Researcher: The target is a bacterial protein with a 2Fe-2S iron-sulfur cluster binding domain. Its site combines a cysteine-rich loop with acidic helical stretches, and we start from a 94-residue helical minibinder.

Target: MLVVFKDVGLEVEATGGENLLELARRAGAPTGSHCGGVCACSKCHVYVTADPGVVTVMQDDERDMLDLAARELRDDSRLSCQTRVVGDGRCEVRISEESFRAYLDDHHEDRGRLVALWRRSR

Starting binder: NKLEKLLKALKILEKEIEEYEKDPKKDPKSYFRLLVTLAEIIIDHYEELSKEIQKEYSEKIKNILKKLKEYIKENPDEDFEEIDKKLEKFIKIV

Modeller: The structures and outcomes here are all computed, and none is measured in an assay. Each trial mutates the binder, building on the best design so far.

Researcher: How is binding affected by phenylalanine 32 to leucine with threonine 37 to phenylalanine?

Modeller: Positively, in the prediction, so both are kept. On the binder's second helix, Thr37 touched only the target's Cys41, whereas Phe37 also reaches Ala40, Met65 and Ala69. Position 32 has no steady contact either way. The ring probably helps by filling a nonpolar patch between the target's loop and helix, though the mutations aren't separated.

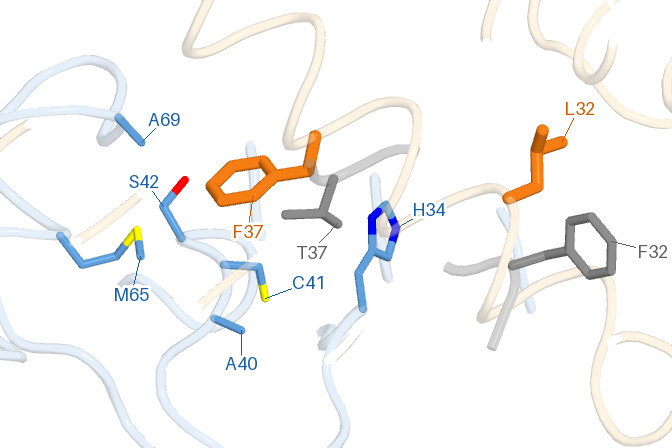
Threonine 37 to phenylalanine and phenylalanine 32 to leucine, with target Ala40, Cys41, Met65 and Ala69; old side chains are gray, new ones orange and target residues blue. In every panel, a dashed line is a polar contact in that particular model; the text counts only contacts that most of the models share.

Researcher: Does leucine 13 to isoleucine with lysine 15 to glutamate reduce binding?

Modeller: Yes, predicted binding drops. On the first helix, Ile13 keeps the target's Ala40 and adds Met65, while position 15 stays off the interface. Elsewhere, binder Lys29 loses its salt bridge to target Asp106. Swapping positive for negative charge may be unhelpful against this acidic site.

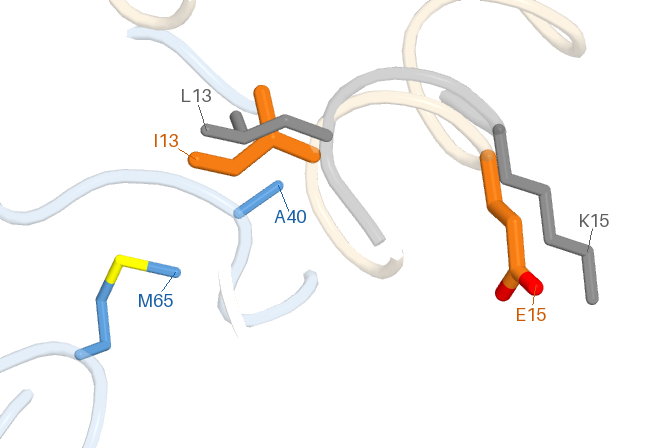
Leucine 13 to isoleucine and lysine 15 to glutamate, with target Ala40 and Met65.

Researcher: Can a variant with arginine 33 to tyrosine and histidine 45 to arginine out-bind the best design so far?

Modeller: No, it is predicted to fall far short, with no reliable placement on the target. Arg33 lay against the target's His34 and paired with Asp106, while His45 touched target Leu68 and hydrogen-bonded to its backbone. Both ends of the second helix change, so either could be responsible.

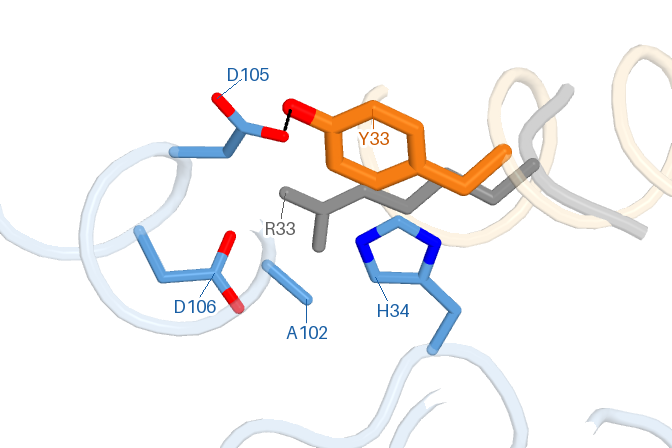
Arginine 33 to tyrosine, with target His34, Asp105 and Asp106.

Researcher: If glutamate 78 to aspartate were built, would it beat the best design so far?

Modeller: Probably not; they're predicted to be about even. This binder loop position keeps its charge and has no steady target contact in either form. Glu78 stays.

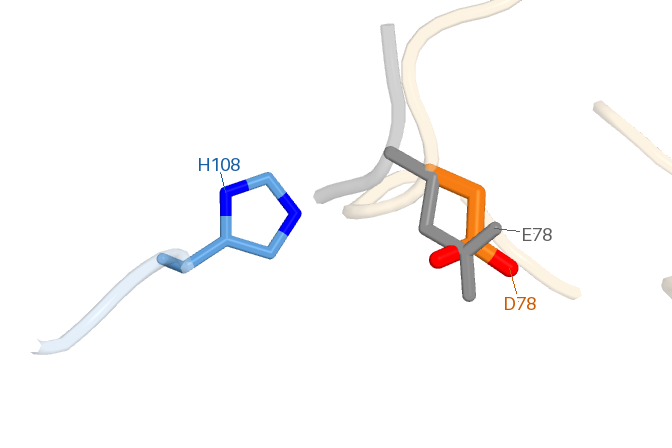
Glutamate 78 to aspartate, with target His108.

Researcher: Do lysine 8 to arginine and isoleucine 41 to leucine make a tighter or looser binder?

Modeller: Tighter, as modelled, and both carry forward. Position 8's salt bridge moves from the target's Asp61 to Asp64, and position 41's packing moves from Ala69 to Leu68. Binder Ile12 also gains target Asp61. Together they may seat the binder better along that target helix.

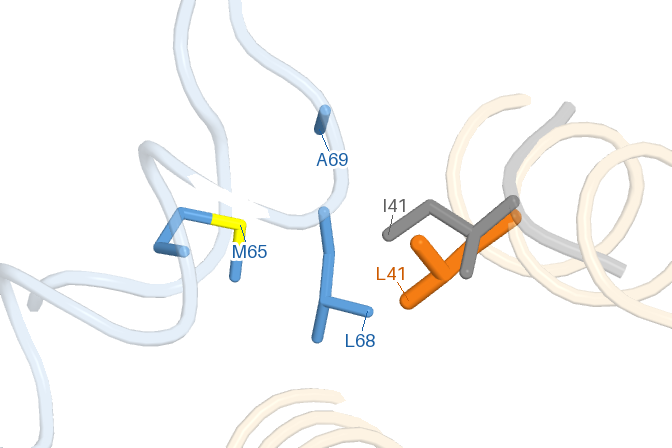
Isoleucine 41 to leucine, with target Met65, Leu68 and Ala69.

Researcher: With arginine 8 to proline and arginine 33 to aspartate, does the binder hold on more tightly?

Modeller: Seemingly not; its predicted grip loosens greatly, and its position becomes uncertain. The arginines paired with the target's Asp64 and Asp106. Proline tends to break helices, and aspartate would face a like charge, so both are plausible culprits.

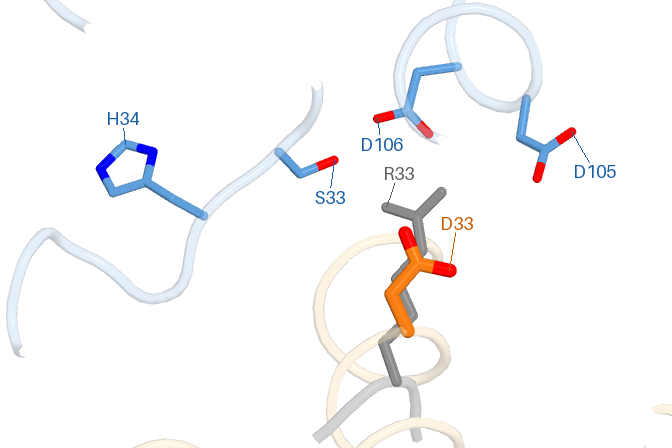
Arginine 33 to aspartate, with target His34, Asp105 and Asp106.

Researcher: How is binding affected by arginine 8 to lysine with leucine 34 to methionine?

Modeller: It isn't, really, in the prediction, so neither is kept. Lys8 pairs with the target's Asp61 instead of Asp64, which binder Lys5 takes up. Met34 rests on target Cys35 as leucine did. Both seem to preserve the needed chemistry.

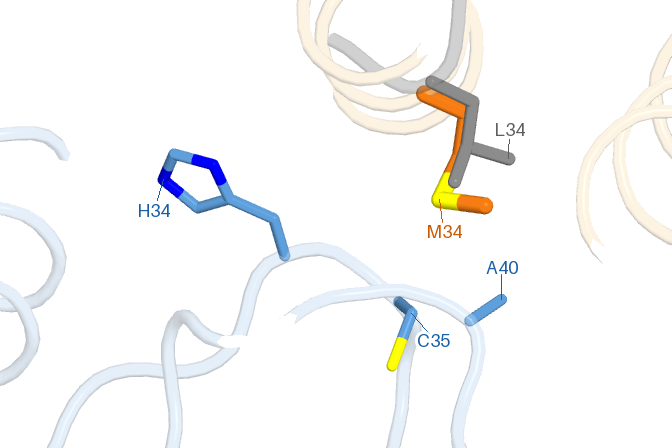
Leucine 34 to methionine, with target His34, Cys35 and Ala40.

Researcher: Does lysine 5 to asparagine with isoleucine 12 to phenylalanine reduce binding?

Modeller: Yes, the predicted binding is weaker. Asn5 still touches the target's Asp64 but lacks lysine's salt bridge to Asp67. Phe12 keeps target Ala40 and trades Asp61 for Val38 and Cys39. The added loop contact apparently doesn't repay the losses along the acidic helix.

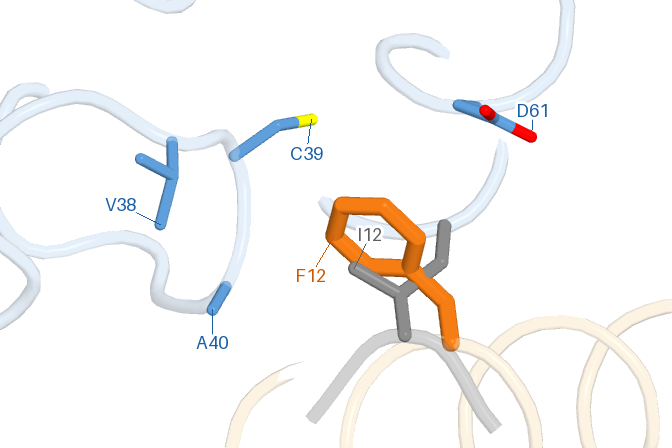
Isoleucine 12 to phenylalanine, with target Val38, Cys39, Ala40 and Asp61.

Researcher: Can leucine 13 to isoleucine, paired with glutamate 78 to aspartate, out-bind the best design so far?

Modeller: Yes, it is predicted to, and both are kept. Ile13 again adds the target's Met65 to Ala40, Asp78 grazes target His108, and binder Lys29 gains a hydrogen bond to target Asp105's backbone. Asp78 alone was neutral earlier, which points toward Ile13. But Ile13 fared worse alongside Glu15, so context may matter.

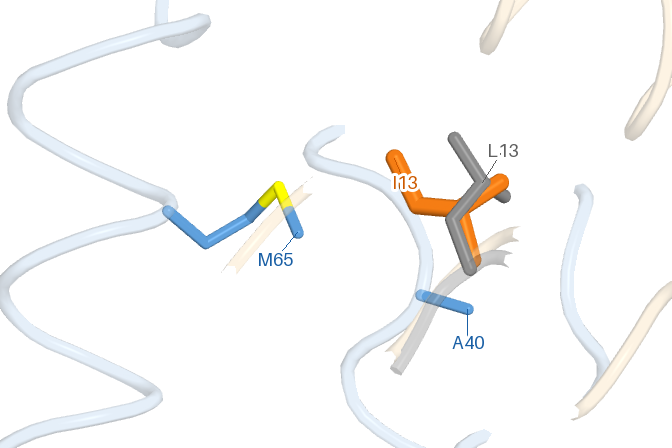
Leucine 13 to isoleucine, with target Ala40 and Met65.

Researcher: If lysine 5 to valine with glutamate 16 to glutamine were built, would it beat the best design so far?

Modeller: Probably not; it is predicted to fall far short. Val5 keeps the target's Asp64 and adds Leu68, while Gln16 keeps Val38 but loses Ala40. Removing a positive charge beside the acidic helix may hurt, though these modest contact changes don't explain so large a drop.

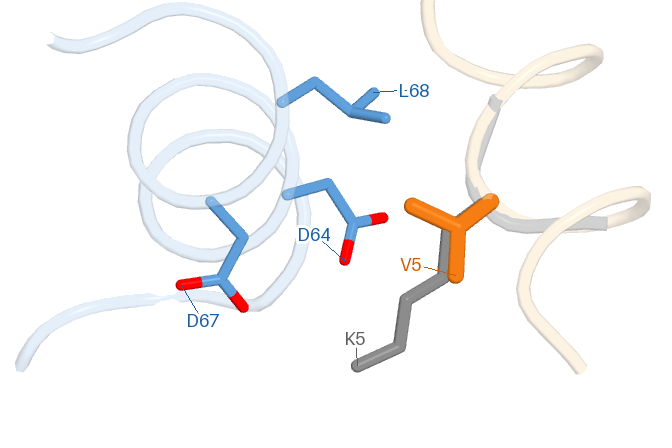
Lysine 5 to valine, with target Asp64, Asp67 and Leu68.

Researcher: Do serine 30 to alanine and phenylalanine 37 to tyrosine give a tighter or looser binder?

Modeller: Much looser, by prediction. Ala30 loses serine's faint touch on the target's His34. Tyr37 hydrogen-bonds to target Ser42 and reaches Lys43 but leaves Ala69, while binder Glu16 loses target Ala40. Accommodating the hydroxyl may disturb the nonpolar fit, though Ala30 could contribute.

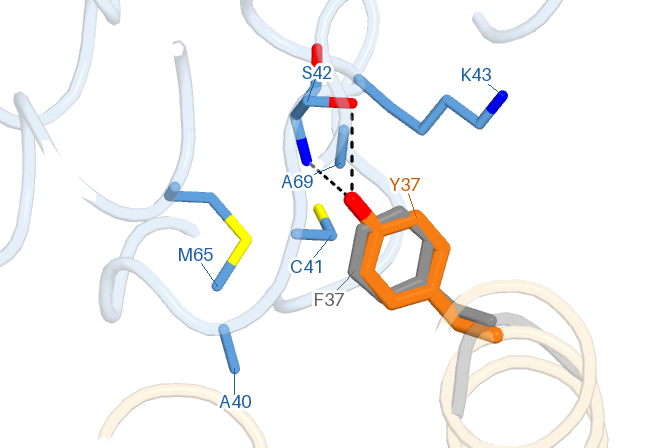
Phenylalanine 37 to tyrosine, with target Ala40, Cys41, Ser42, Lys43, Met65 and Ala69.

Researcher: With isoleucine 12 to aspartate and aspartate 78 to threonine, does it hold on more tightly?

Modeller: Seemingly not; the modelled grip loosens. Asp12 gives up isoleucine's packing on the target's Ala40 and Asp61, and Thr78 no longer brushes His108. Binder Leu34 also leaves target Cys35. An acid probably suits neither the nonpolar Ala40 nor the negative Asp61.

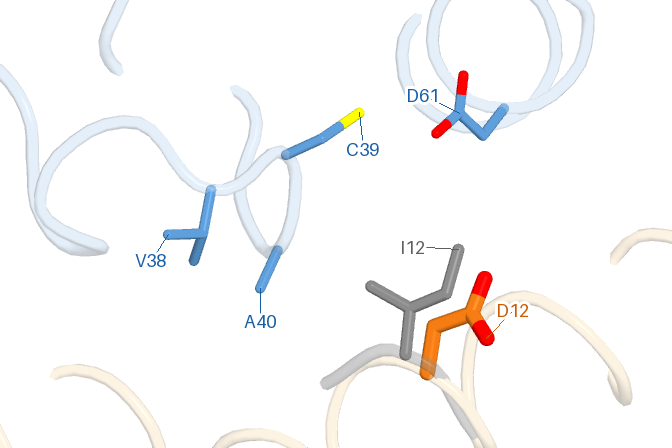
Isoleucine 12 to aspartate, with target Ala40 and Asp61.

Researcher: How is binding affected by serine 30 to isoleucine?

Modeller: Positively, as computed, and it carries forward. Ser30 only skimmed the target's His34, whereas Ile30 packs against Cys35. This lone mutation earns the credit, probably by extending the nonpolar surface beside binder Leu34.

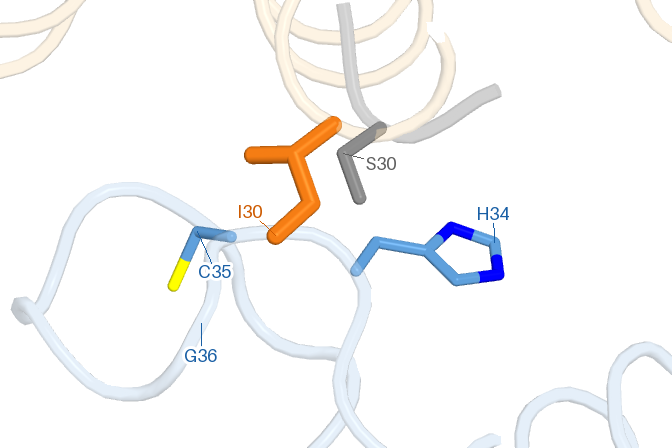
Serine 30 to isoleucine, with target His34, Cys35 and Gly36.

Researcher: Does alanine 9 to leucine with isoleucine 12 to phenylalanine reduce binding?

Modeller: Yes, sharply, in the prediction. Leu9 presses on the target's Met65 and Leu68, which alanine only grazed, and Phe12 keeps Ala40 but loses Asp61. Binder Lys5, Ile13 and Glu16 lose their contacts with target Asp67, Ala40 and Val38, respectively. The added bulk may push the first helix out of place.

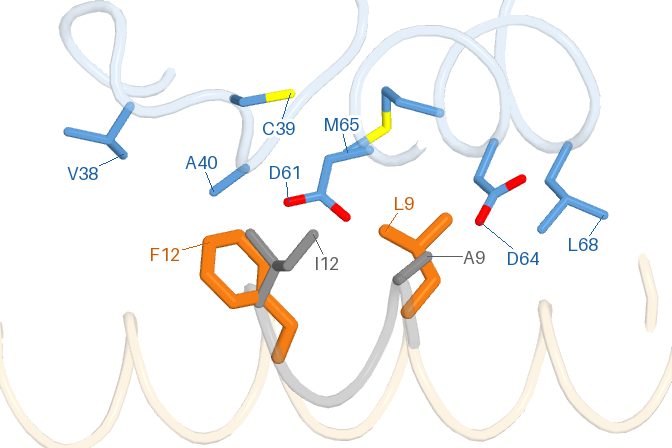
Alanine 9 to leucine and isoleucine 12 to phenylalanine, with target Ala40, Asp61, Met65 and Leu68.

Researcher: Can arginine 33 to serine with leucine 34 to tyrosine out-bind the best design so far?

Modeller: No, its predicted binding falls far short. Ser33 still touches the target's His34 but cannot pair with Asp106. Tyr34 stays on target Cys35, yet binder Ile30 loses that cysteine, and Ile12 loses target Ala40 and Asp61. The large ring may crowd the loop, compounding the lost salt bridge.

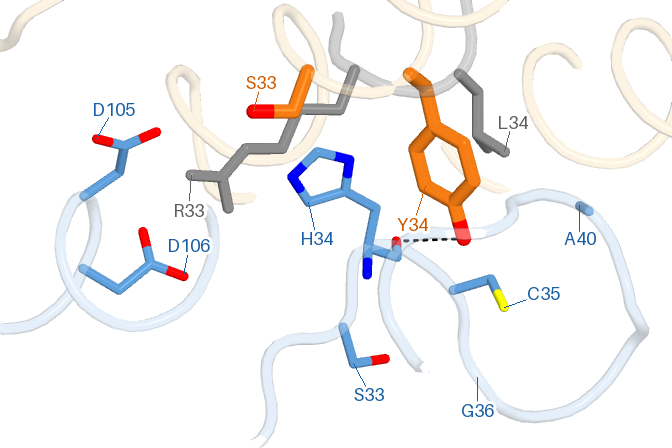
Arginine 33 to serine and leucine 34 to tyrosine, with target His34, Cys35 and Asp106.

Researcher: If isoleucine 12 to valine with leucine 34 to glutamate were built, would it beat the best design so far?

Modeller: Probably not; it is expected to fall far short, and no dependable binding arrangement emerges. Ile12 covered the target's Ala40 and Asp61, and Leu34 covered Cys35. Burying a charge against that cysteine seems costlier than trimming isoleucine, but the two aren't separated.

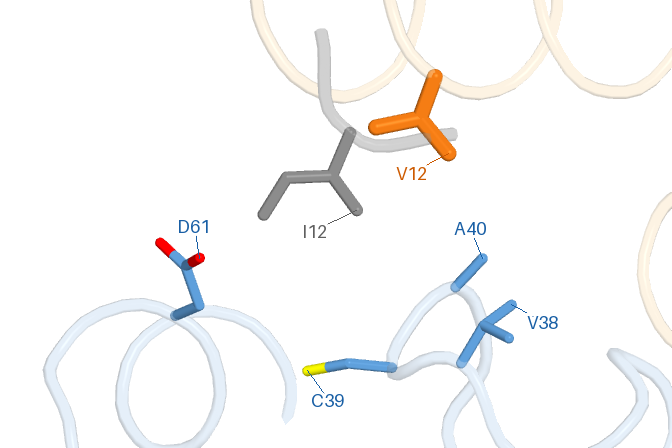
Isoleucine 12 to valine, laid onto the earlier design's pose, with target Ala40 and Asp61.

Researcher: Do isoleucine 13 to aspartate and leucine 34 to methionine make a tighter or looser binder?

Modeller: Far looser, as predicted. Asp13 abandons the target's Ala40 and Met65, the binder shifts, and its Lys5 and Arg8 lose their salt bridges. Met34 still meets target Cys35 and was tolerated earlier, so the charge at nonpolar position 13 is the likelier cause.

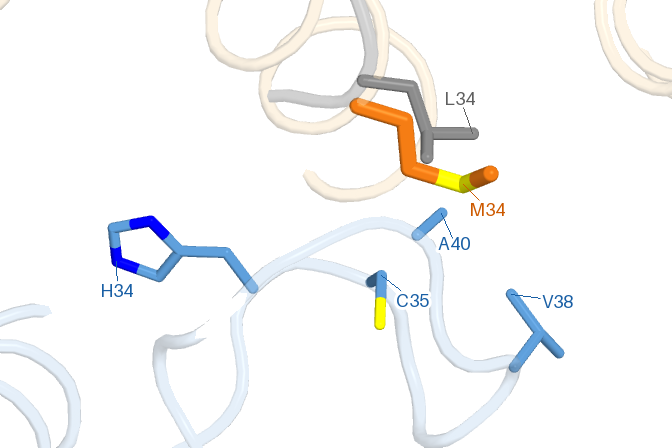
Leucine 34 to methionine, with target His34, Cys35, Val38 and Ala40.

Researcher: With arginine 33 to histidine and aspartate 44 to lysine, does it hold on more tightly?

Modeller: Seemingly not; the predicted grip stays similar, and neither is kept. His33 retains the target's His34 but loses the Asp106 salt bridge. Asp44 only brushed target Arg71, whereas Lys44 hydrogen-bonds to Leu68's backbone. Binder Phe37 and Leu41 gain packing, while Glu40 loses its pairing with target Arg71. Gains may offset losses, so the Asp106 bridge appears dispensable here.

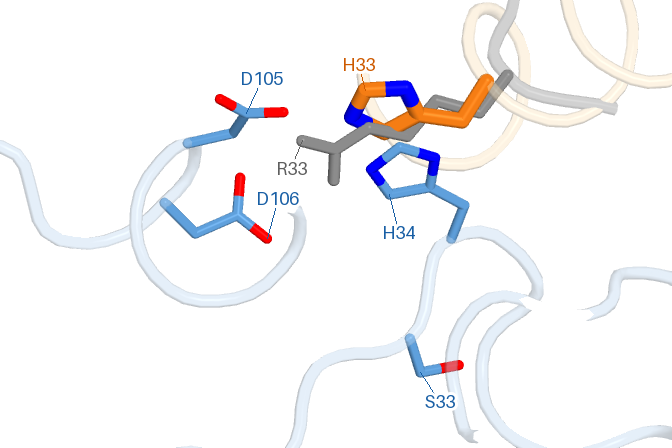
Arginine 33 to histidine, with target His34, Asp105 and Asp106.

Researcher: Which design is best overall?

Modeller: The one carrying lysine 8 to arginine, leucine 13 to isoleucine, serine 30 to isoleucine, phenylalanine 32 to leucine, threonine 37 to phenylalanine, isoleucine 41 to leucine and glutamate 78 to aspartate. It is predicted to bind far better than the start, with a confidently modelled interface.

Final binder: NKLEKLLRALKIIEKEIEEYEKDPKKDPKIYLRLLVFLAELIIDHYEELSKEIQKEYSEKIKNILKKLKEYIKENPDDDFEEIDKKLEKFIKIV

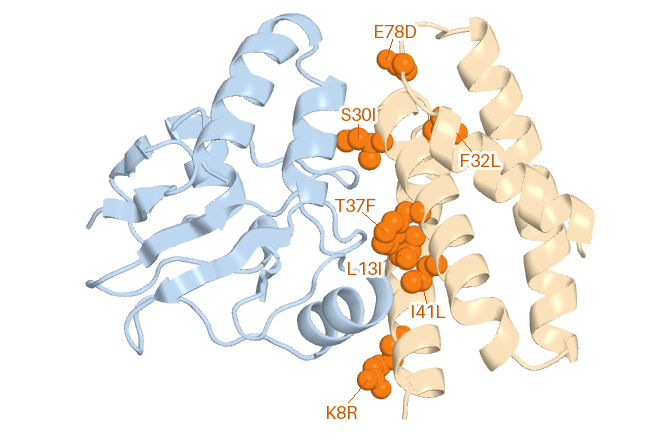
The final complex, with the target pale blue, the binder pale orange and side chains that differ from the start as orange spheres.

Researcher: So what does this target want from a binder?

Modeller: The predictions favor a closely fitted nonpolar core. Binder Phe37 spans the target's Ala40, Cys41, Met65 and Ala69, with isoleucines 12 and 13 also on Ala40. Binder Ile30 and leucine or methionine at 34 cover target Cys35, while binder Leu41 and His45 meet target Leu68.

Around that core, they favor positive charge: binder Lys5 and arginine or lysine at 8 facing the target's Asp61, Asp64 and Asp67, and binder Lys29 and Arg33 near target Asp106. Histidine can serve at 33, at least alongside Lys44. Binder Glu40 complements target Arg71.

They disfavor acids at binder positions 12, 13, 33 and 34, proline in the first helix, uncharged residues at 5, extra bulk at 9 and 12, and tyrosine at 33, 34 or 37. Those warnings all come from paired mutations, so each is less certain than the predicted benefit of Ile30.